The binder covers a patch of thioredoxin from Candidatus Midichloriaceae made up of the tryptophan and proline around its active-site cysteines, a neighbouring acidic loop, and a stretch of exposed backbone. It is a 122-residue nanobody, numbered sequentially rather than by an antibody scheme. Structures and binding effects alike are computed, not measured, and may be mistaken.

Target: MLPVTDKEFKQEIEEYDGLAIVDFWAEWCGPCKAFMPILKEVTEKIEVRVKVMSMDIDENPDTPTRFGVRSIPTLMMFKKGKHIDTKVGSMQRDALEEWIKSNA

Starting nanobody: QVQLQESGGGLVQAGGSLRLSCAASGNTGSIVRMGWYRQAPGKEREFVASILRSGSTYYADSVKGRFTISRDNAKNTVYLQMNSLKPEDTAVYYCAVRTVSYGGAVELSTYWGQGTQVTVSS

A model of the two together, with the target as the first chain:
Amino acid sequence: MLPVTDKEFKQEIEEYDGLAIVDFWAEWCGPCKAFMPILKEVTEKIEVRVKVMSMDIDENPDTPTRFGVRSIPTLMMFKKGKHIDTKVGSMQRDALEEWIKSNA
Amino acid sequence: QVQLQESGGGLVQAGGSLRLSCAASGNTGSIVRMGWYRQAPGKEREFVASILRSGSTYYADSVKGRFTISRDNAKNTVYLQMNSLKPEDTAVYYCAVRTVSYGGAVELSTYWGQGTQVTVSS
Repeated sequence: MLPVTDKEFKQEIEEYDGLAIVDFWAEWCGPCKAFMPILKEVTEKIEVRVKVMSMDIDENPDTPTRFGVRSIPTLMMFKKGKHIDTKVGSMQRDALEEWIKSNA
Repeated sequence: QVQLQESGGGLVQAGGSLRLSCAASGNTGSIVRMGWYRQAPGKEREFVASILRSGSTYYADSVKGRFTISRDNAKNTVYLQMNSLKPEDTAVYYCAVRTVSYGGAVELSTYWGQGTQVTVSS
């Protein structure tokens, strides 16, 4: 899963003409690290084109503040560059698949 | 809850130095990040520097090489050493502290100081 930074966020997410998910995380966040393999596996296998990137909230102070990230892990979904939904905390595989498909 | 007390601001000539301090009290064991933001008149608040519990540091490009953030863990105090100051550094500087609580997700809270004025004359 490729990282995105504050400097690249506009180009990678807000200028992306498709469906994107940003996973906000931190190195000290055990639940974040446990969830990342699940997110990667589901999004790689799903028959929906979705761009998935991770953002380390410690290395990137501006974007998490701008979007009001109050807990981690947090997934934010963008469609054609617009923030359309947020899921806080880990998700089960089925819920994650349904969430992606319903917004495709 | 965390309370923050900032100090060390003032008026200084360009090229000079100042050292800001921010002491945290209250539930300080939950702090994962301490740092500084600044806000110049008519501009949005911007990130300056942060230091993590691990000791890792991060700086805005505009201050790299001139500012140094450090921490005294025993006193729960973060410092910002500001060298080679420029008129563009004039702003109200805010201490910011991020805390966590554990539940289902890891909940983040940010606490802000009252701000301290830094004025750099040309």

At the start, binder Val32, Val100, Val106 and Leu108 surround target Trp28, and the last two form backbone hydrogen bonds with target Ile72 and Arg70, respectively. Binder Leu52 and Tyr58 lie against target Asp58. From the nanobody framework, Phe47 meets target Pro61 and Asp61 forms a salt bridge with target Lys7.

Each variant carries one or two swaps in the binder and is compared with the incumbent, the best design up to that point.

## Leu52Arg

Leu52, in CDR2, rests against target Asp58. For the Leu52Arg variant, the predicted binding affinity declines. The model cannot place this binder reliably, so there are no new contacts to read. Arginine beside an aspartate looks attractive, but the site may suit leucine's compact, nonpolar shape better than a long, charged chain.

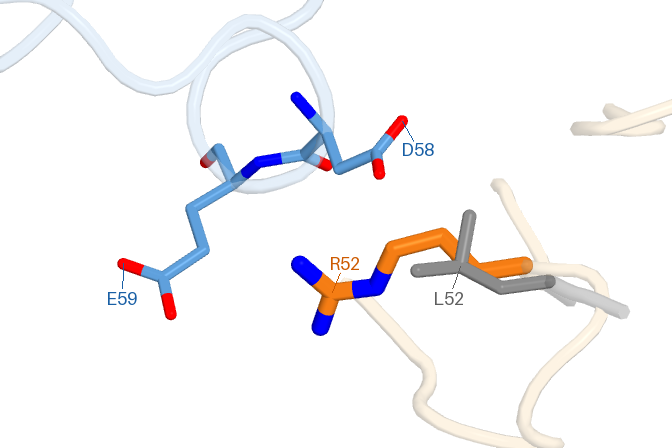
Leu52Arg beside target Asp58 and Glu59, with the old side chain in gray, the new one in orange and target residues in blue. Here and below, any dashes link polar atoms that lie close in one sampled model; the text goes by what most predictions agree on, which may be fewer bonds.

## Arg33Lys

Arg33, in CDR1, only grazes target Asp58 and Pro61. Relative to the incumbent, Arg33Lys is predicted to improve binding. The lysine forms a salt bridge with target Asp58. Both residues are positive, so the gain probably comes from where the charge lands. This variant becomes the incumbent.

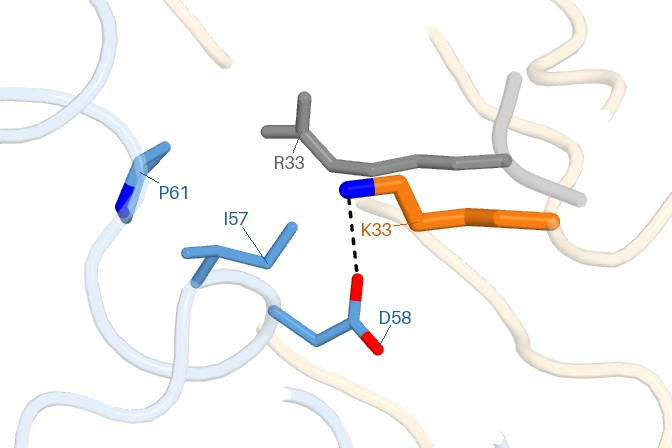
Arg33Lys with target Ile57, Asp58 and Pro61.

## Val106Phe

Val106, in CDR3, nestles against target Trp28, Cys29 and Pro31, with a backbone hydrogen bond to target Ile72. Scoring Val106Phe suggests much poorer binding. No dependable binding geometry emerges. A phenyl ring is likely too large for this niche and could push the paired backbones apart.

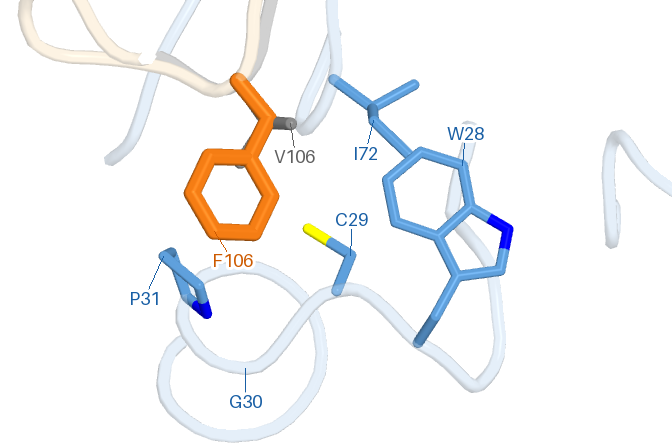
Val106Phe with target Trp28, Cys29, Gly30, Pro31 and Ile72.

## Lys33Tyr and Ala105Ser

Lys33 holds the salt bridge to target Asp58, while Ala105, in CDR3, skims target Ser71, Ile72, Val88 and Gly89. For this variant, the computed affinity declines.

Tyr33 lies against target Trp28 and Asp58, and Ser105 hydrogen-bonds to target Ser71. Binder Tyr37 gains contact with target Asp58, including a hydrogen bond to its backbone, as binder Leu52 and Tyr58 lose that residue. Binder Phe47 shifts from target Pro61 to Glu59. The lost charge pair and the rearrangement may outweigh the new bonds, though this variant alone cannot separate the swaps.

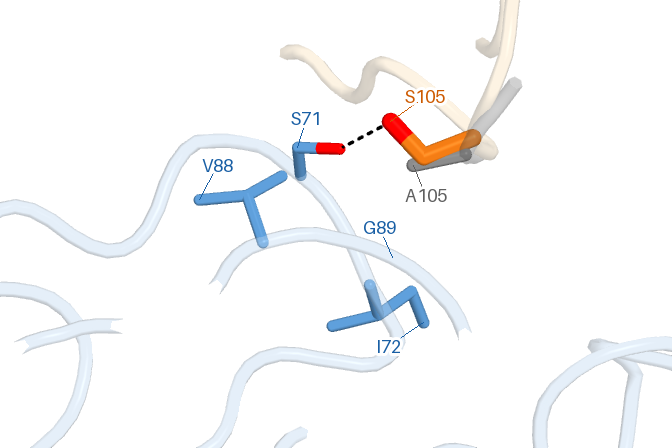
Ala105Ser with target Ser71, Ile72, Val88 and Gly89.

## Leu52Met and Tyr102Trp

Leu52 sits against target Asp58, and Tyr102, in CDR3, brushes target Trp28. Together these swaps are predicted to reduce binding sharply. The binder's position becomes uncertain. Methionine may fit less well than branched leucine, or tryptophan may crowd the interface, and either could be responsible.

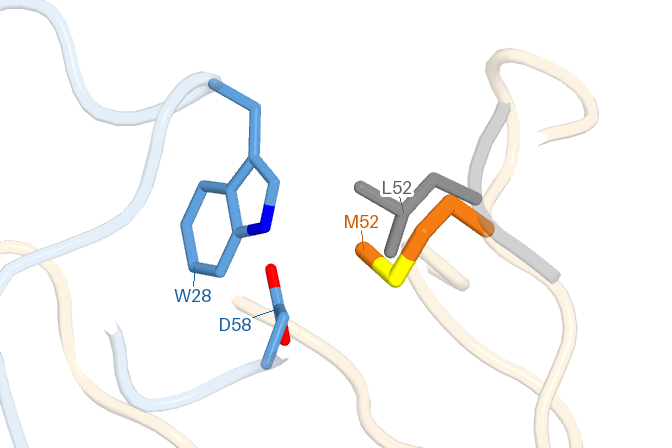
Leu52Met with target Trp28 and Asp58.

## Tyr58Lys and Glu107Ser

Binder Tyr58, in CDR2, covers target Asp58 and Glu59, while Glu107, in CDR3, lightly touches target Arg70 and Ser71. Modelling the pair suggests much poorer binding, and it yields no trustworthy arrangement of the complex. Lysine complements the acidic loop in charge but may be a poor substitute for the ring's broad surface. Losing the glutamate near target Arg70 could also contribute.

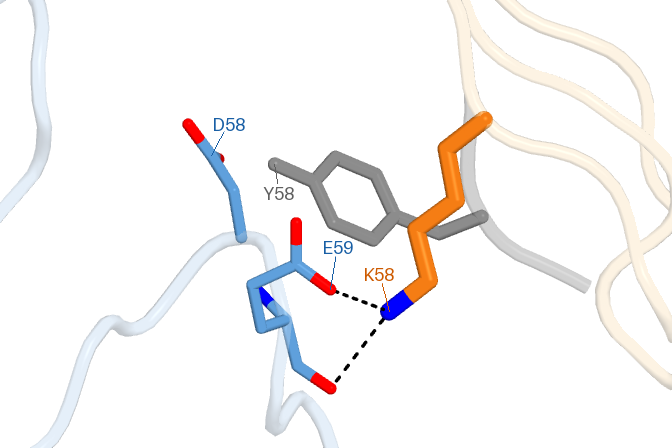
Tyr58Lys with target Asp58 and Glu59.

## Lys33Tyr

Here Lys33, the salt-bridge partner of target Asp58, is swapped on its own. For the Lys33Tyr variant, the predicted affinity declines.

The ring again meets target Trp28 and Asp58. Binder Tyr37 hydrogen-bonds to the backbone of target Asp58 and settles against that residue and Pro61, contacts that binder Leu52, Tyr58 and Phe47 give up. Tyrosine is therefore enough to cause a decline without Ala105Ser, probably because it removes the charge and displaces its neighbours.

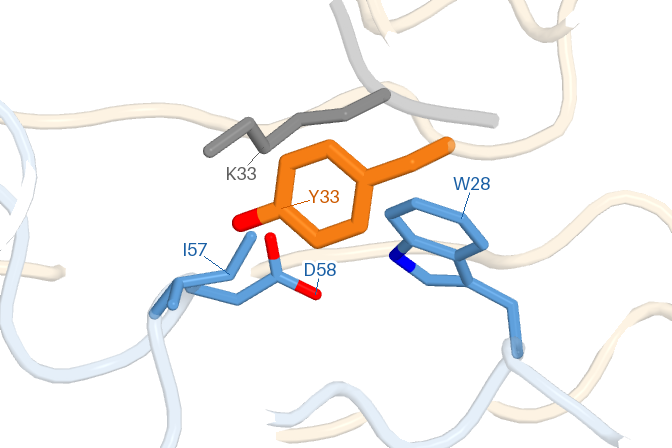
Lys33Tyr with target Trp28, Ile57 and Asp58.

## Leu108Arg

Leu108, in CDR3, fits among target Trp28, Arg70, Ser71 and Ile72 and hydrogen-bonds to Arg70 through the backbone. Leu108Arg is expected to reduce binding severely. The model finds no convincing placement for the binder. A likely reason is that the swap forces a long, positive side chain into a largely nonpolar site next to a target arginine.

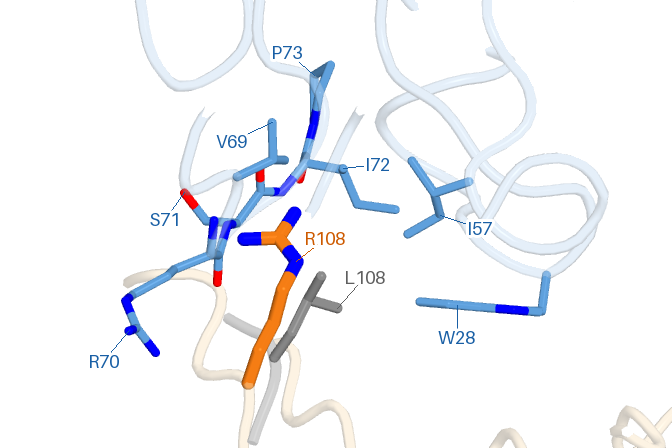
Leu108Arg, laid onto the earlier design's pose, with target Trp28, Ile57 and Val69 through Pro73.

## Ser56Thr and Gly104Asp

Neither Ser56, in CDR2, nor Gly104, in CDR3, has a lasting contact with the target. Scoring the two swaps suggests better binding. Thr56 just reaches target Glu27, and Asp104 still has no steady partner, so the contacts do not explain the gain. Replacing glycine might stiffen CDR3, but neither swap is tested alone. Both pass into the new incumbent.

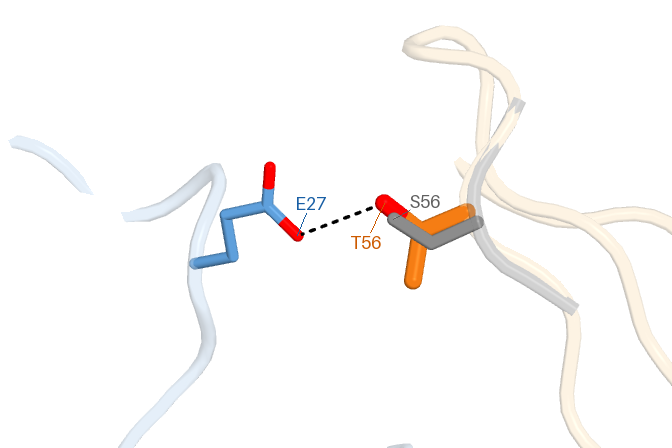
Ser56Thr with target Glu27.

## Lys33Arg and Glu107Lys

Lys33 lies against target Asp58 and forms a salt bridge with it, and Glu107 sits at the fringe of target Arg70 and Ser71. For this variant, the predicted affinity holds about steady.

This time Arg33 does make the salt bridge, while Lys107 remains peripheral. That suggests the bridge matters more than which positive residue supplies it, and that position 107 tolerates a charge reversal, although the two effects could offset each other. The incumbent stays.

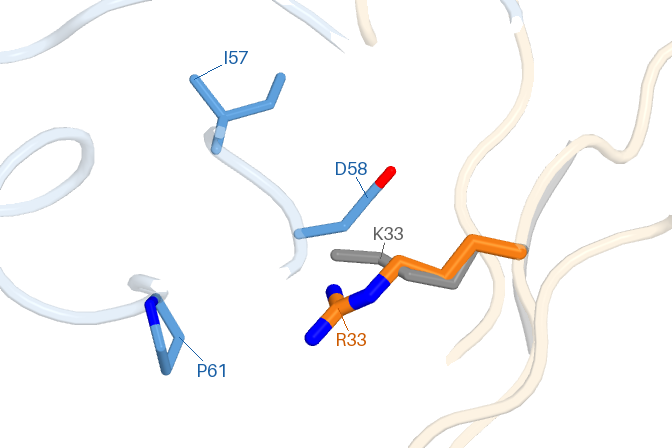
Lys33Arg with target Ile57, Asp58 and Pro61.

## Val32Ile and Ala105Pro

Val32, in CDR1, leans on target Trp28, and Ala105 has only glancing contact with target Ser71, Ile72, Val88 and Gly89. The combination is predicted to improve binding.

Ile32 stays on target Trp28, and Pro105 sits snugly against target Ser71, Val88 and Gly89. Binder Asp104 now meets target Pro31 and hydrogen-bonds to both the backbone and side chain of target Ser90, while binder Lys33 loses its close packing with target Asp58. Proline may fill the shallow surface and hold the loop so that Asp104 can engage, but isoleucine could share the credit. Both swaps are carried forward.

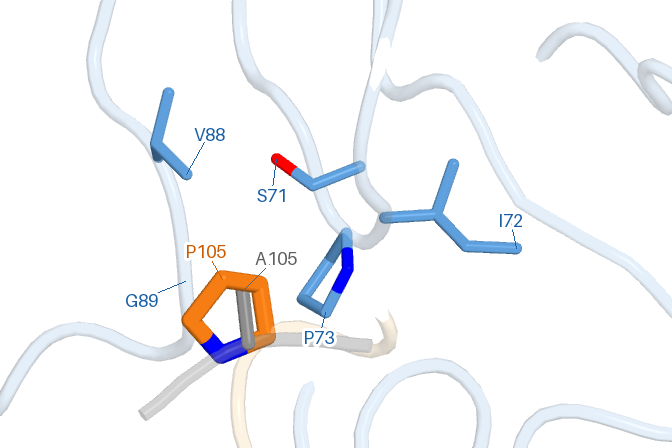
Ala105Pro with target Ser71, Ile72, Pro73, Val88 and Gly89.

## Thr110Asp

Thr110, near the end of CDR3, makes no persistent contact with the target. Modelling Thr110Asp suggests better binding. The aspartate makes none either, so the contacts offer no explanation, and an effect on loop shape or overall charge is only a guess. The swap joins the incumbent.

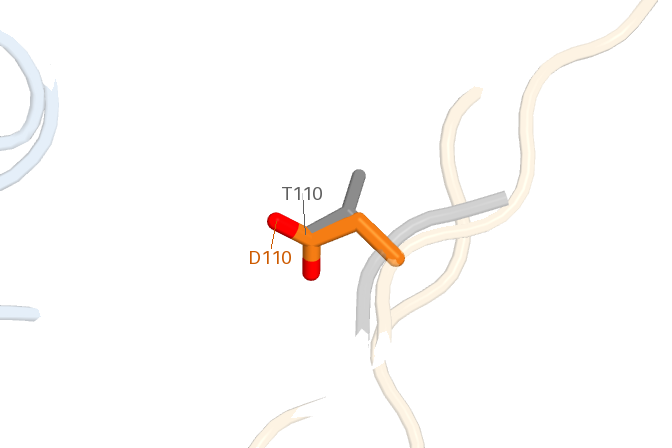
Thr110Asp, with no target residue close enough to be drawn.

## Tyr58Ser and Pro105Ser

Binder Tyr58 spans target Asp58 and Glu59, and Pro105 lies against target Ser71, Val88 and Gly89. For this variant, the computed affinity declines steeply.

Ser58 hardly reaches target Asp58. Binder Ser105, Glu107 and the backbone of Val106 all gain hydrogen bonds to target Ser71, but binder Asp104 loses its hold on target Pro31 and Ser90. The new bonds appear not to repay the loss of two rings and the Asp104 contacts. How the cost divides between the swaps is unknown.

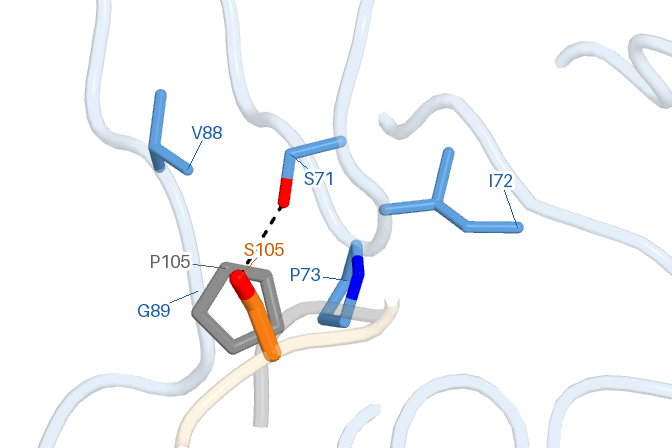
Pro105Ser with target Ser71, Ile72, Pro73, Val88 and Gly89.

## Gly103Lys and Leu108Ile

Gly103, in CDR3, grazes target Pro31. Leu108 contacts target Trp28, Arg70 and Ser71 and keeps its backbone bond to Arg70. These swaps are predicted to reduce binding greatly.

Both new residues keep the same contacts, and binder Val106 even gains one with target Cys29, so the contacts do not account for the drop. The loop may need glycine's backbone freedom, or isoleucine's branch near the backbone may fit poorly.

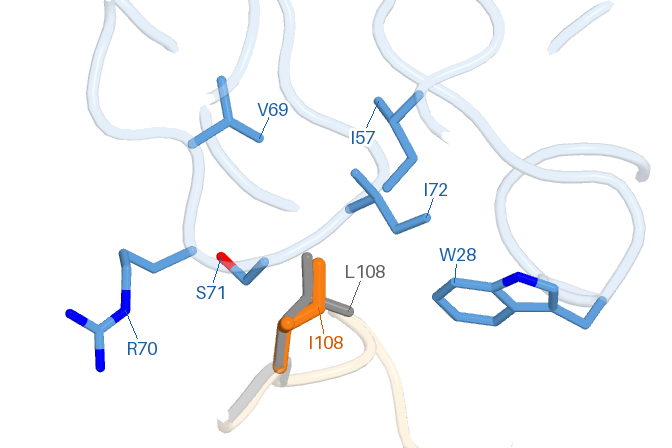
Leu108Ile with target Trp28, Ile57 and Val69 through Ile72.

## Tyr58Pro and Gly103Ala

Binder Tyr58 lies across target Asp58 and Glu59, and Gly103 is at the edge of target Pro31. Scoring this pair suggests far poorer binding.

Pro58 retains only a faint contact with target Asp58, and Ala103 stays marginal to target Pro31. Proline removes the aromatic surface and may distort the binder's backbone. This is also another large drop in a variant lacking Gly103, so either swap could be the cause.

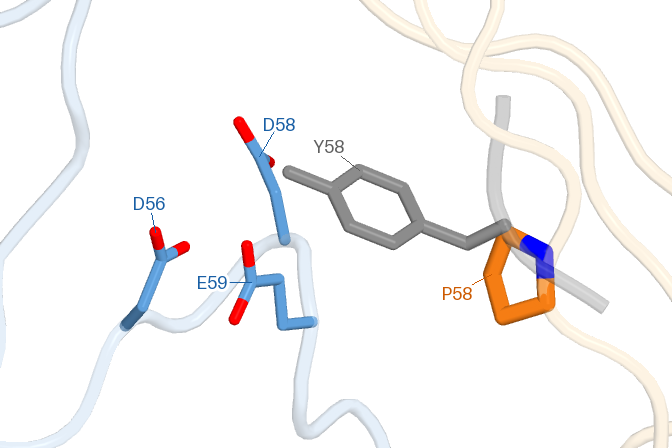
Tyr58Pro with target Asp56, Asp58 and Glu59.

## Leu52His

Leu52 still rests against target Asp58. For the Leu52His variant, the predicted affinity declines sharply. Histidine leaves that residue for target Trp28, lying against it and forming a hydrogen bond. Taken with the arginine and methionine variants, this suggests that leucine's particular fit beside the acidic loop is worth more than an added polar interaction.

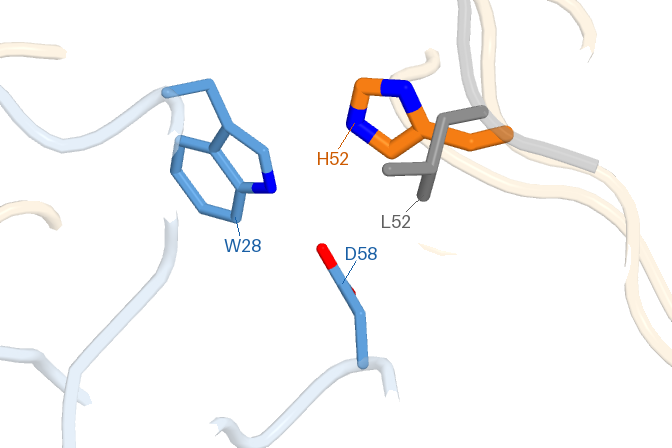
Leu52His with target Trp28 and Asp58.

## Tyr58Gln and Pro105Leu

Binder Tyr58 contacts target Asp58 and Glu59, and Pro105 fills the space by target Ser71, Val88 and Gly89. The two swaps are expected to reduce binding by a wide margin. The model does not settle on a bound arrangement. Glutamine lacks tyrosine's flat face, and leucine is bulkier than proline without restraining the backbone, so both are plausible causes.

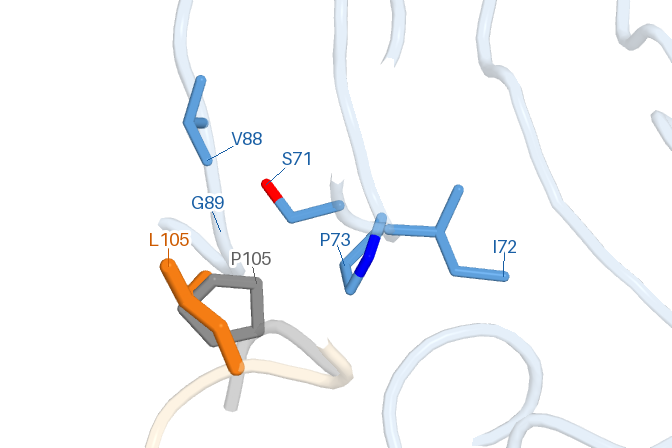
Pro105Leu with target Ser71, Ile72, Pro73, Val88 and Gly89.

## Ile32Phe

Ile32 sits against target Trp28. Modelling Ile32Phe suggests poorer binding. Phenylalanine keeps that contact, but binder Val106 loses target Pro31. The larger ring may nudge CDR3 out of place in a cluster that accommodates valine or isoleucine.

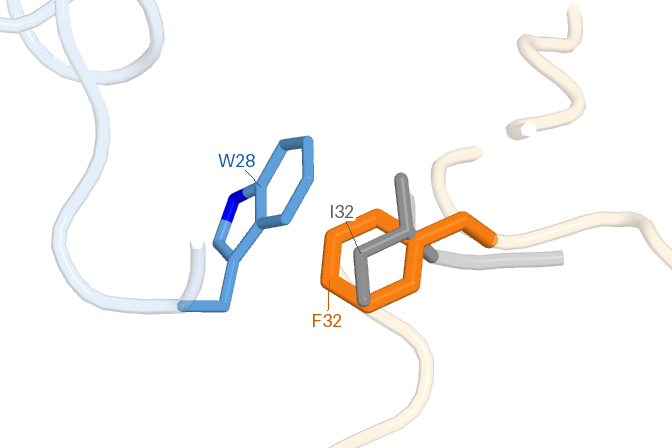
Ile32Phe with target Trp28.

## The resulting design

The best design overall carries Val32Ile, Arg33Lys, Ser56Thr, Gly104Asp, Ala105Pro and Thr110Asp. It is predicted to bind far better than the starting nanobody, and its interface is modelled with confidence.

Final nanobody: QVQLQESGGGLVQAGGSLRLSCAASGNTGSIIKMGWYRQAPGKEREFVASILRSGTTYYADSVKGRFTISRDNAKNTVYLQMNSLKPEDTAVYYCAVRTVSYGDPVELSDYWGQGTQVTVSS

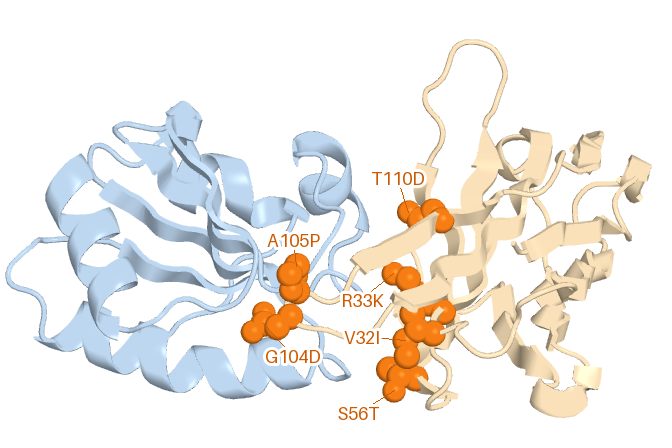
The whole final complex, with the target in pale blue, the binder in pale orange and side chains that differ from the start as orange spheres.

## What this target wants from a binder

Around target Trp28, the predictions favor aliphatic side chains of modest size: binder Ile32, Val100, Val106 and Leu108. The last two also pair with the target backbone at Ile72 and Arg70. Phenylalanine at 32 or 106 and arginine at 108 are best avoided, and even isoleucine at 108 is suspect.

At target Asp58 and Glu59, they favor a positive residue at binder position 33 that can form a salt bridge, with lysine the best supported, alongside binder Leu52 and Tyr58. Arginine or histidine at 52 and tyrosine at 33 lower the predicted affinity. Every variant that replaces Tyr58 or Gly103 fares much worse, though always with a second swap present.

At the tip of CDR3, the favored design sets Pro105 against target Ser71, Val88 and Gly89, with Asp104 hydrogen-bonding to target Ser90. Thr56 and Asp110 are retained without a clear structural explanation. The framework contacts, binder Phe47 with target Pro61 and binder Asp61 with target Lys7, remain in place but are untested by swaps. Across this surface, the predictions favor preserving a close fit over adding bulk or hydrogen bonds at its expense.